Researcher: The target is a bacterial 4-hydroxybenzoyl-CoA thioesterase: MPTHTTRYRVIYGDTDQMGVVYYANYLRFFEMGRAAMFRHLGVSYREIEARGYVLPVSEAFCKYHASARYDDVILIETALDSGIRGGIKFNYTIHREADGVSLATGHTRHACITSEGRVVRPPQFLRELLVRKDGGGK

The starting design is an 86-residue minibinder: GRRSPEAGELTVSVRLRLARPGELVFTFTIDFGGRIIRVTATADFRGRVLTVRVDDRDERDLDLAREVVRNLLSPSLDFEIVFRRS

In silico complex, binder last:
Amino acid sequence: MPTHTTRYRVIYGDTDQMGVVYYANYLRFFEMGRAAMFRHLGVSYREIEARGYVLPVSEAFCKYHASARYDDVILIETALDSGIRGGIKFNYTIHREADGVSLATGHTRHACITSEGRVVRPPQFLRELLVRKDGGGK
Amino acid sequence: GRRSPEAGELTVSVRLRLARPGELVFTFTIDFGGRIIRVTATADFRGRVLTVRVDDRDERDLDLAREVVRNLLSPSLDFEIVFRRS
């Protein structure tokens, strides 16, 4: 199962007045993780769109274990789950670098949709990337 | 500011429907600690506009729904997002 770790330092724009990361922004951290993972595998979302496909979220889940705060460094661990049909699934674990505390866990599922709006199975070029082991993106 | 949820979980499910060629309707069901928020997002691929309607009047629900939609529908689609009252 391919994995990728993204390191990110929390800024004020991620937080409320108390310096605590707003819960919905963990979904943006998930996006950071999966976007970086695709680039690591050798493709960007822009390149997928140029081929006539979009991958909208069809399901998201986030369980919150502890709060991230301004200036924390978080590690976003993203894993591609290749076992589903008709779509793409990512699993996420986020922890604070300084003390190793788990902050959030979750997953996203994605549909594959053509430029005409038809739901399709991922095309072959994308399926080939989804089953690759490490090193495909260099 | 926003308040912490007591249950500590966020679940979002999305139903997708092709309303007509070039127009997709996303129906979001957001479950935040047992509070259910429904959101309808209409994507116009010709105009590259995403029109978002939230069917709840609670200010905290509107803020959460707005941020969930922004974070899940990624600007990588390069669509203008317009929030509208239902």

How does it sit?

Modeller: Its first strand pairs with the target's, binder L10, V12 and V14 making backbone hydrogen bonds to target C62, A60 and S58. Its helix sets L72 against target L27, V57 and A60. All structures and binding outcomes here are predictions, with no measurements behind them.

Researcher: Binder E67 rests against target Y22. Tell me what E67->Q does to affinity.

Modeller: Leaves predicted affinity about unchanged, so the start remains the running best. Q67 touches target A24 instead, suggesting the charge is dispensable.

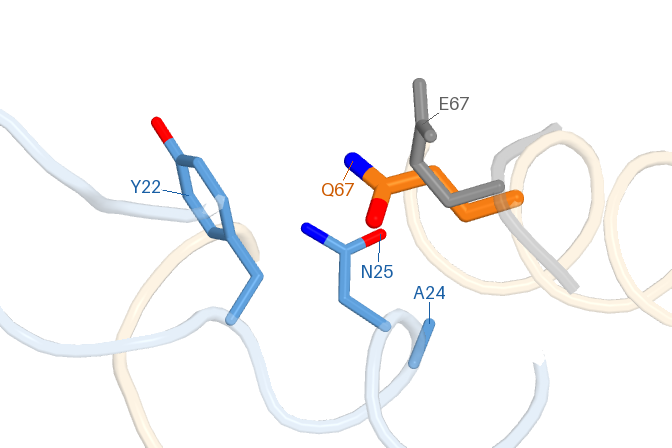
E67->Q near target Y22, A24 and N25, with the old side chain gray, the new orange and target residues blue. Each close-up shows one of several predicted models, with close polar atoms joined by dashes; the description keeps to bonds found in a majority of the models.

Researcher: Binder R3 grazes target Y23, N71 hydrogen-bonds to target A24 and N25, and L77 touches target V54. Should I prioritize R3->L, N71->P and L77->K?

Modeller: No, predicted binding falls. L3 meets target Y23, but P71 loses both bonds and K77 has no steady partner. Proline may also distort the helix.

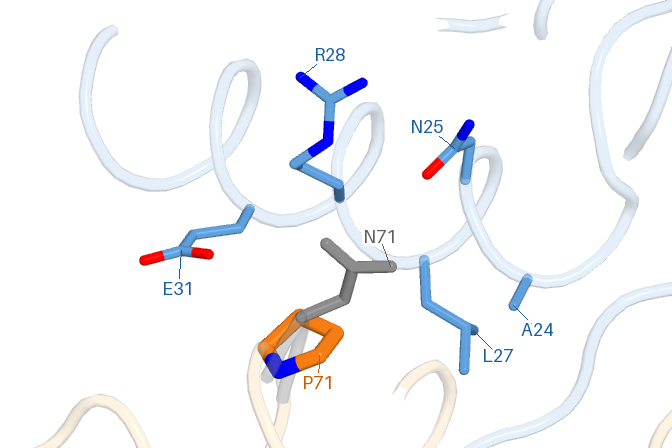
N71->P beside target A24, N25, L27 and R28.

Researcher: Binder R2 hydrogen-bonds to target Y22, V14 pairs with target S58, and L72 meets target L27, V57 and A60. Consider R2->K, V14->L and L72->G. Do they raise, lower or preserve binding?

Modeller: Lower it, in the model. L14 adds contacts, but K2 loses the hydrogen bond, and G72 probably leaves a hydrophobic patch uncovered.

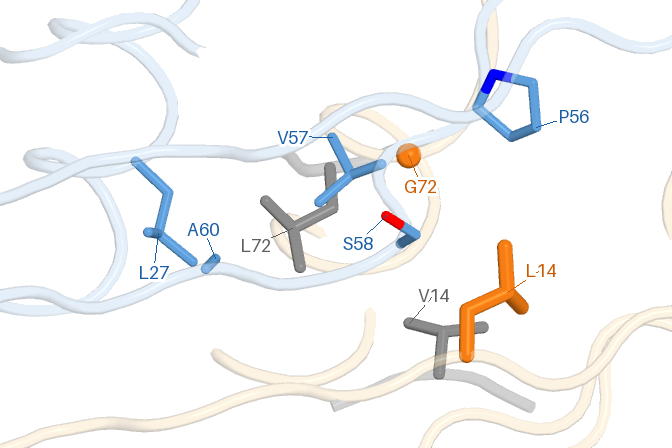
V14->L and L72->G among target L27, P56, V57, S58 and A60.

Researcher: Binder G8 pairs with target Y64, S13 grazes target S58, and N71 bonds to target A24 and N25. With G8->P, S13->K and N71->Y, does the mutant hold on as well?

Modeller: Yes, it is predicted to hold even better, and becomes the running best. P8 keeps the backbone bond, K13 forms a salt bridge with target E59, and Y71 lies across target A24, L27 and R28, still bonding to N25. Charge pairing and aromatic packing may both help.

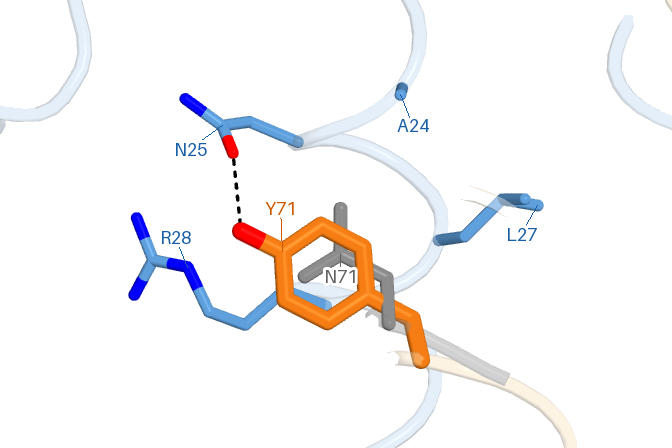
N71->Y against target A24, N25, L27 and R28.

Researcher: Binder V14 contacts target S58, F45 touches target G117, and L77 now skims target V54. Does binding get worse or better with V14->T, F45->S and L77->Q?

Modeller: Worse, the model predicts. T14 adds hydrogen bonds to the target backbone, but S45 and Q77 make little contact. Losing nonpolar surface may outweigh those bonds.

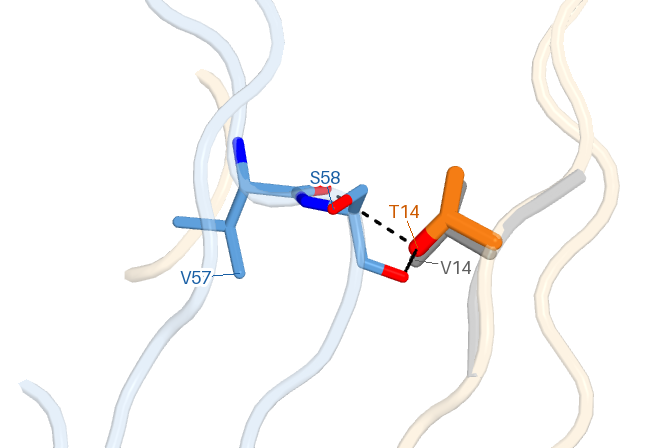
V14->T beside target V57 and S58.

Researcher: Binder R2 now lacks a steady partner, E67 touches target A24, and L72 covers its hydrophobic patch. What do R2->Y, E67->V and L72->Q do to affinity?

Modeller: Lower predicted affinity sharply. The pose shifts, Y2 finds no partner, V67 grazes target A24, and Q72 only brushes target E31 and P56. A polar amide probably suits leucine's patch poorly, though that change isn't isolated.

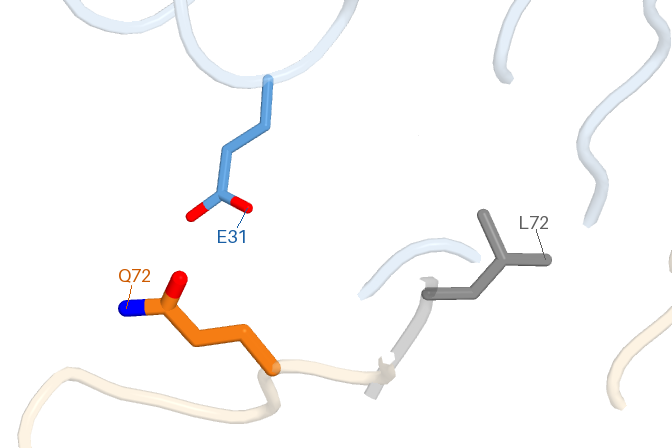
L72->Q near target E31, with the old binder laid onto the new pose.

Researcher: Binder A7 and L18 skim target Y64 and G117 respectively, and E67 touches target A24. Should I prioritize A7->P, L18->E and E67->A?

Modeller: No particular reason; predicted binding is similar. P7 leans on target Y64, E18 has no steady contact, and A67 still reaches target A24. Gains and losses may cancel.

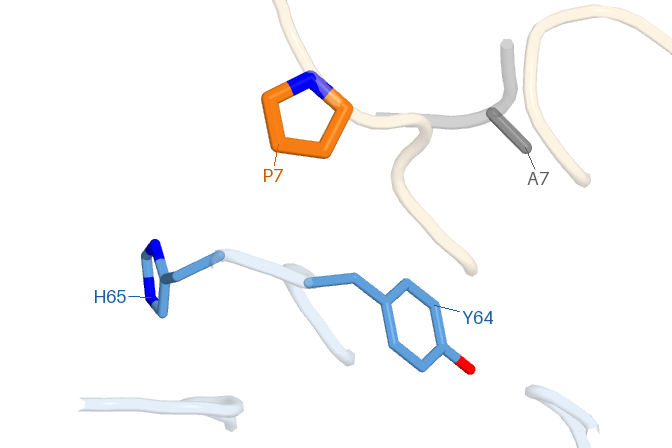
A7->P near target Y64 and H65, with the old binder laid onto the new pose.

Researcher: Binder V12 pairs with target A60, while F45 and E67 touch target G117 and A24. Do V12->K, F45->L and E67->F raise, lower or preserve binding?

Modeller: Lower it greatly, by prediction. No reliable pose emerges, so contacts cannot explain it. Lysine in the pairing strand is one suspect.

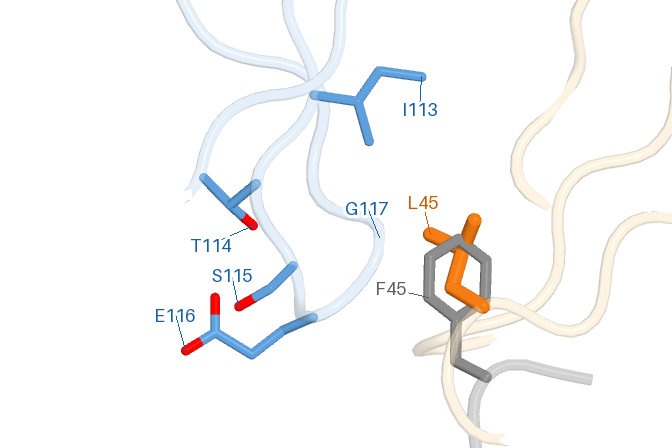
F45->L with target I113 through G117.

Researcher: Binder S76 hydrogen-bonds to the backbone of target L55. Does the S76->P mutant hold on as well?

Modeller: Yes, about as well in the model. P76 nestles against target L55 and P56, perhaps offsetting the lost bond. The running best keeps serine.

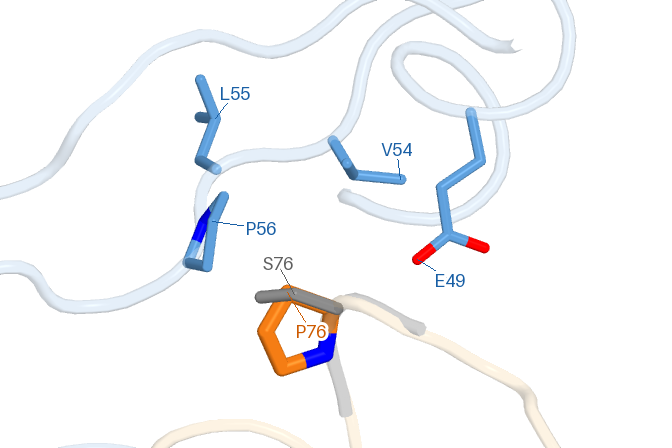
S76->P near target E49, V54, L55 and P56.

Researcher: Binder L10 touches target L27 and Y64 and pairs with target C62. Is binding worse or better with L10->Y?

Modeller: Most likely neither, by prediction. The strand slips, however: Y10 now pairs with target Y64, and binder V12 with target C62. That shift may accommodate the larger ring. Leucine stays.

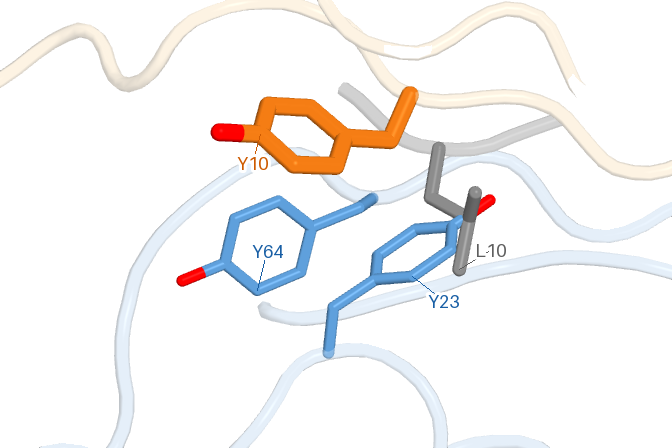
L10->Y near target Y23 and Y64, with the old binder laid onto the new pose.

Researcher: Binder V14 sits against target S58. Tell me what V14->Y does to affinity.

Modeller: Lowers predicted affinity. Y14 keeps the backbone bond and reaches target V57, but binder L16 loses target I113. The ring may disturb neighbouring packing.

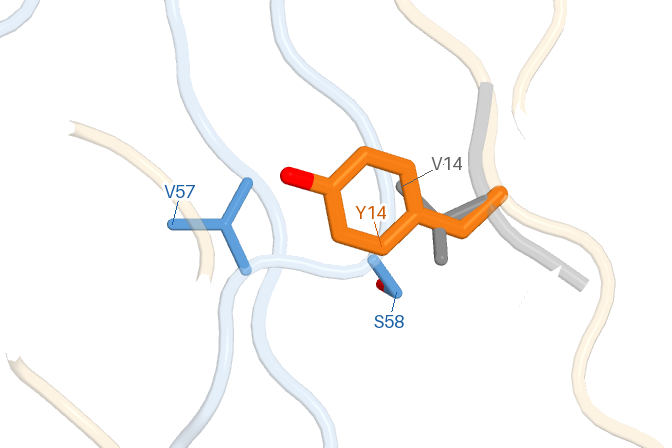
V14->Y beside target V57 and S58.

Researcher: Binder T11 grazes target A60 and F61, L16 touches target I113, and D63 has no steady partner. Should I prioritize T11->R, L16->I and D63->R?

Modeller: Yes, predicted binding rises, making this the running best. R11 lies against target F61, I16 retains target I113, and R63 touches target Y22 and forms a salt bridge with target D16. The arginines' reach plausibly helps, but no change is isolated.

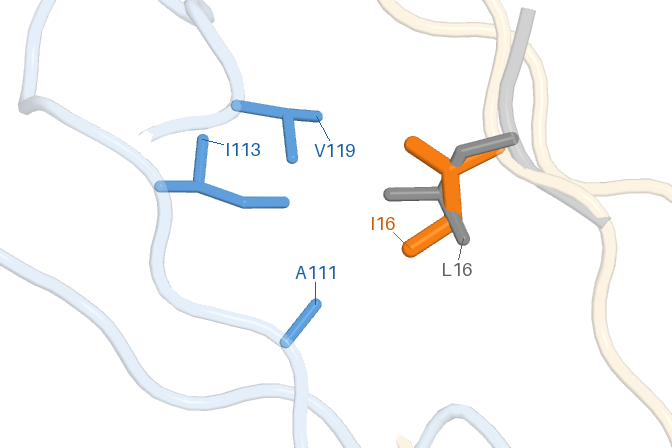
L16->I near target A111, I113 and V119.

Researcher: Binder A7 skims target K63 and Y64, while binder S4 and T40 make no lasting contact. Do S4->P, A7->P and T40->I raise, lower or preserve binding?

Modeller: Preserve it, in the model. P4 and I40 remain uninvolved, and P7 meets target Y64 and H65, apparently adding little.

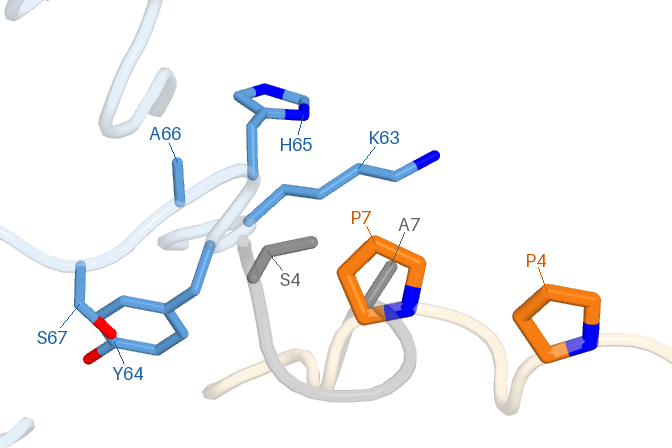
A7->P and S4->P near target K63 through S67.

Researcher: Binder L10 still contacts target L27 and Y64. Does the L10->F mutant hold on as well?

Modeller: No, it is predicted to hold less well. F10 keeps those contacts, but binder V68 loses target L27 and binder R63 loses its salt bridge. Without the slip seen with tyrosine, a ring may crowd the helix.

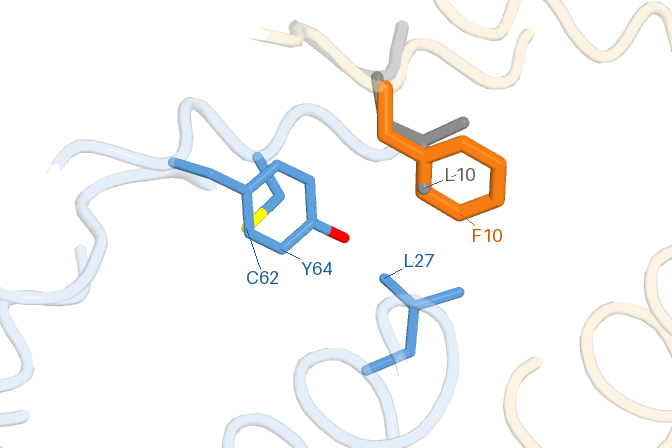
L10->F among target L27, C62 and Y64.

Researcher: Binder I16 touches target I113, L64's backbone bonds to target Y22, and E67 contacts target Y22 and A24. Is binding worse or better with I16->A, L64->Y and E67->M?

Modeller: Worse, the model predicts. A16 scarcely reaches target I113, while Y64 and M67 meet target A24 but lose Y22. Either loss could contribute.

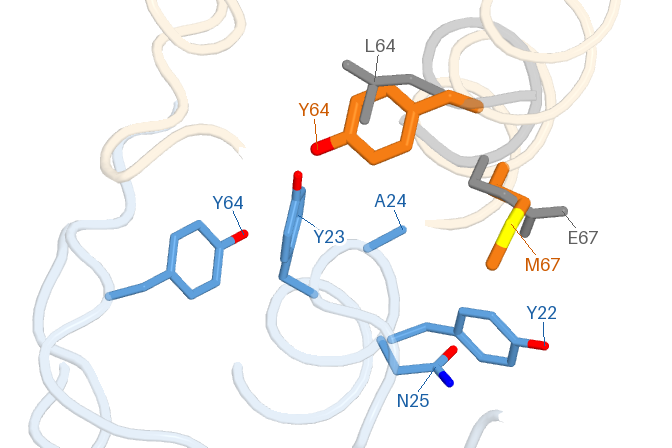
E67->M and L64->Y near target Y22, Y23, A24, N25 and Y64.

Researcher: Binder P75 rests against target E31. What does P75->R do to affinity?

Modeller: Raises predicted affinity, giving a new running best. R75 keeps that contact and adds a salt bridge to target E31. Complementary charge probably helps, and removing proline may ease the helix.

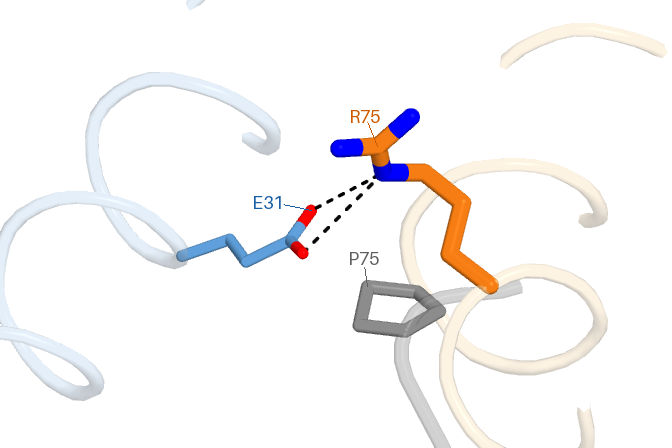
P75->R beside target E31.

Researcher: Binder V25 and T42 have no steady target contact, and S76 now touches target P56. Should I prioritize V25->Q, T42->V and S76->P?

Modeller: No particular reason; expected binding is about unchanged. Q25 and V42 stay uninvolved and P76 retains target P56, so the interface seems to gain nothing.

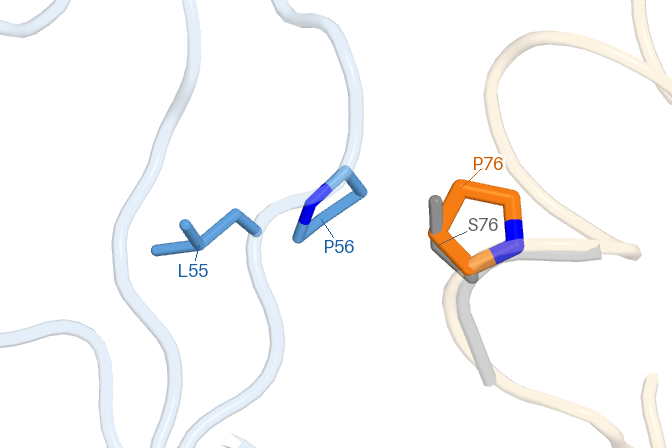
S76->P beside target L55 and P56.

Researcher: Binder A7 brushes target K63, Y64 and H65, E23 lacks a steady partner, and S76 touches target P56. Do A7->P, E23->V and S76->P raise, lower or preserve binding?

Modeller: Preserve it, by prediction. P7 grazes target Y64, V23 finds no partner, and P76 keeps target P56, probably too little difference to matter.

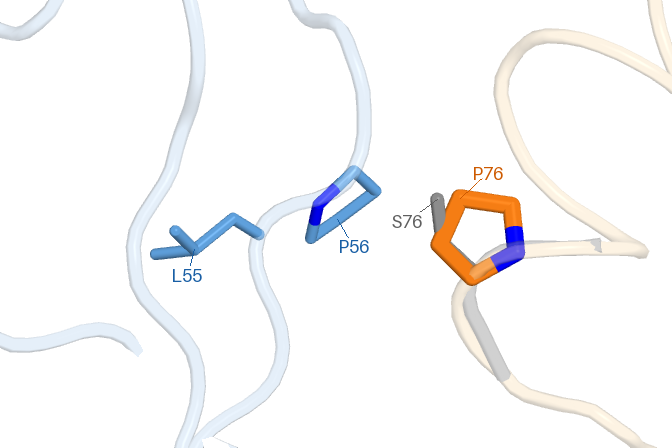
S76->P with target L55 and P56.

Researcher: Which design is best overall?

Modeller: The one carrying G8->P, T11->R, S13->K, L16->I, D63->R, N71->Y and P75->R, predicted to bind far better than the start: GRRSPEAPELRVKVRIRLARPGELVFTFTIDFGGRIIRVTATADFRGRVLTVRVDDRDERDLRLAREVVRYLLSRSLDFEIVFRRS

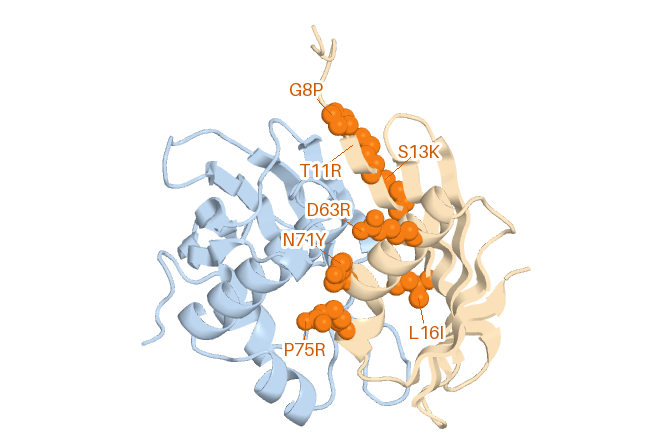
The final complex, target pale blue and binder pale orange, with side chains that differ from the start as orange spheres.

Researcher: What does this target want from a binder?

Modeller: The predictions favor a strand paired along target S58 to Y64, with modest nonpolar side chains at binder L10, V12 and V14. Beside it, they favor L72 on the target's hydrophobic patch, and F45 near target I113 and G117.

They also favor positive charges facing target acids. The clearest case is binder R75 opposite target E31. Binder K13 opposite target E59, R11 on target F61, R63 by target Y22 and Y71 across the target helix all arrive in groups, so their individual worth is uncertain.

The predictions argue against tyrosine at binder position 14 and phenylalanine at 10. Less directly, they warn against glycine or glutamine at 72, lysine at 12, proline at 71 and losing the ring at 45. Prolines at binder 7 and 76 appear tolerated but bring no predicted gain.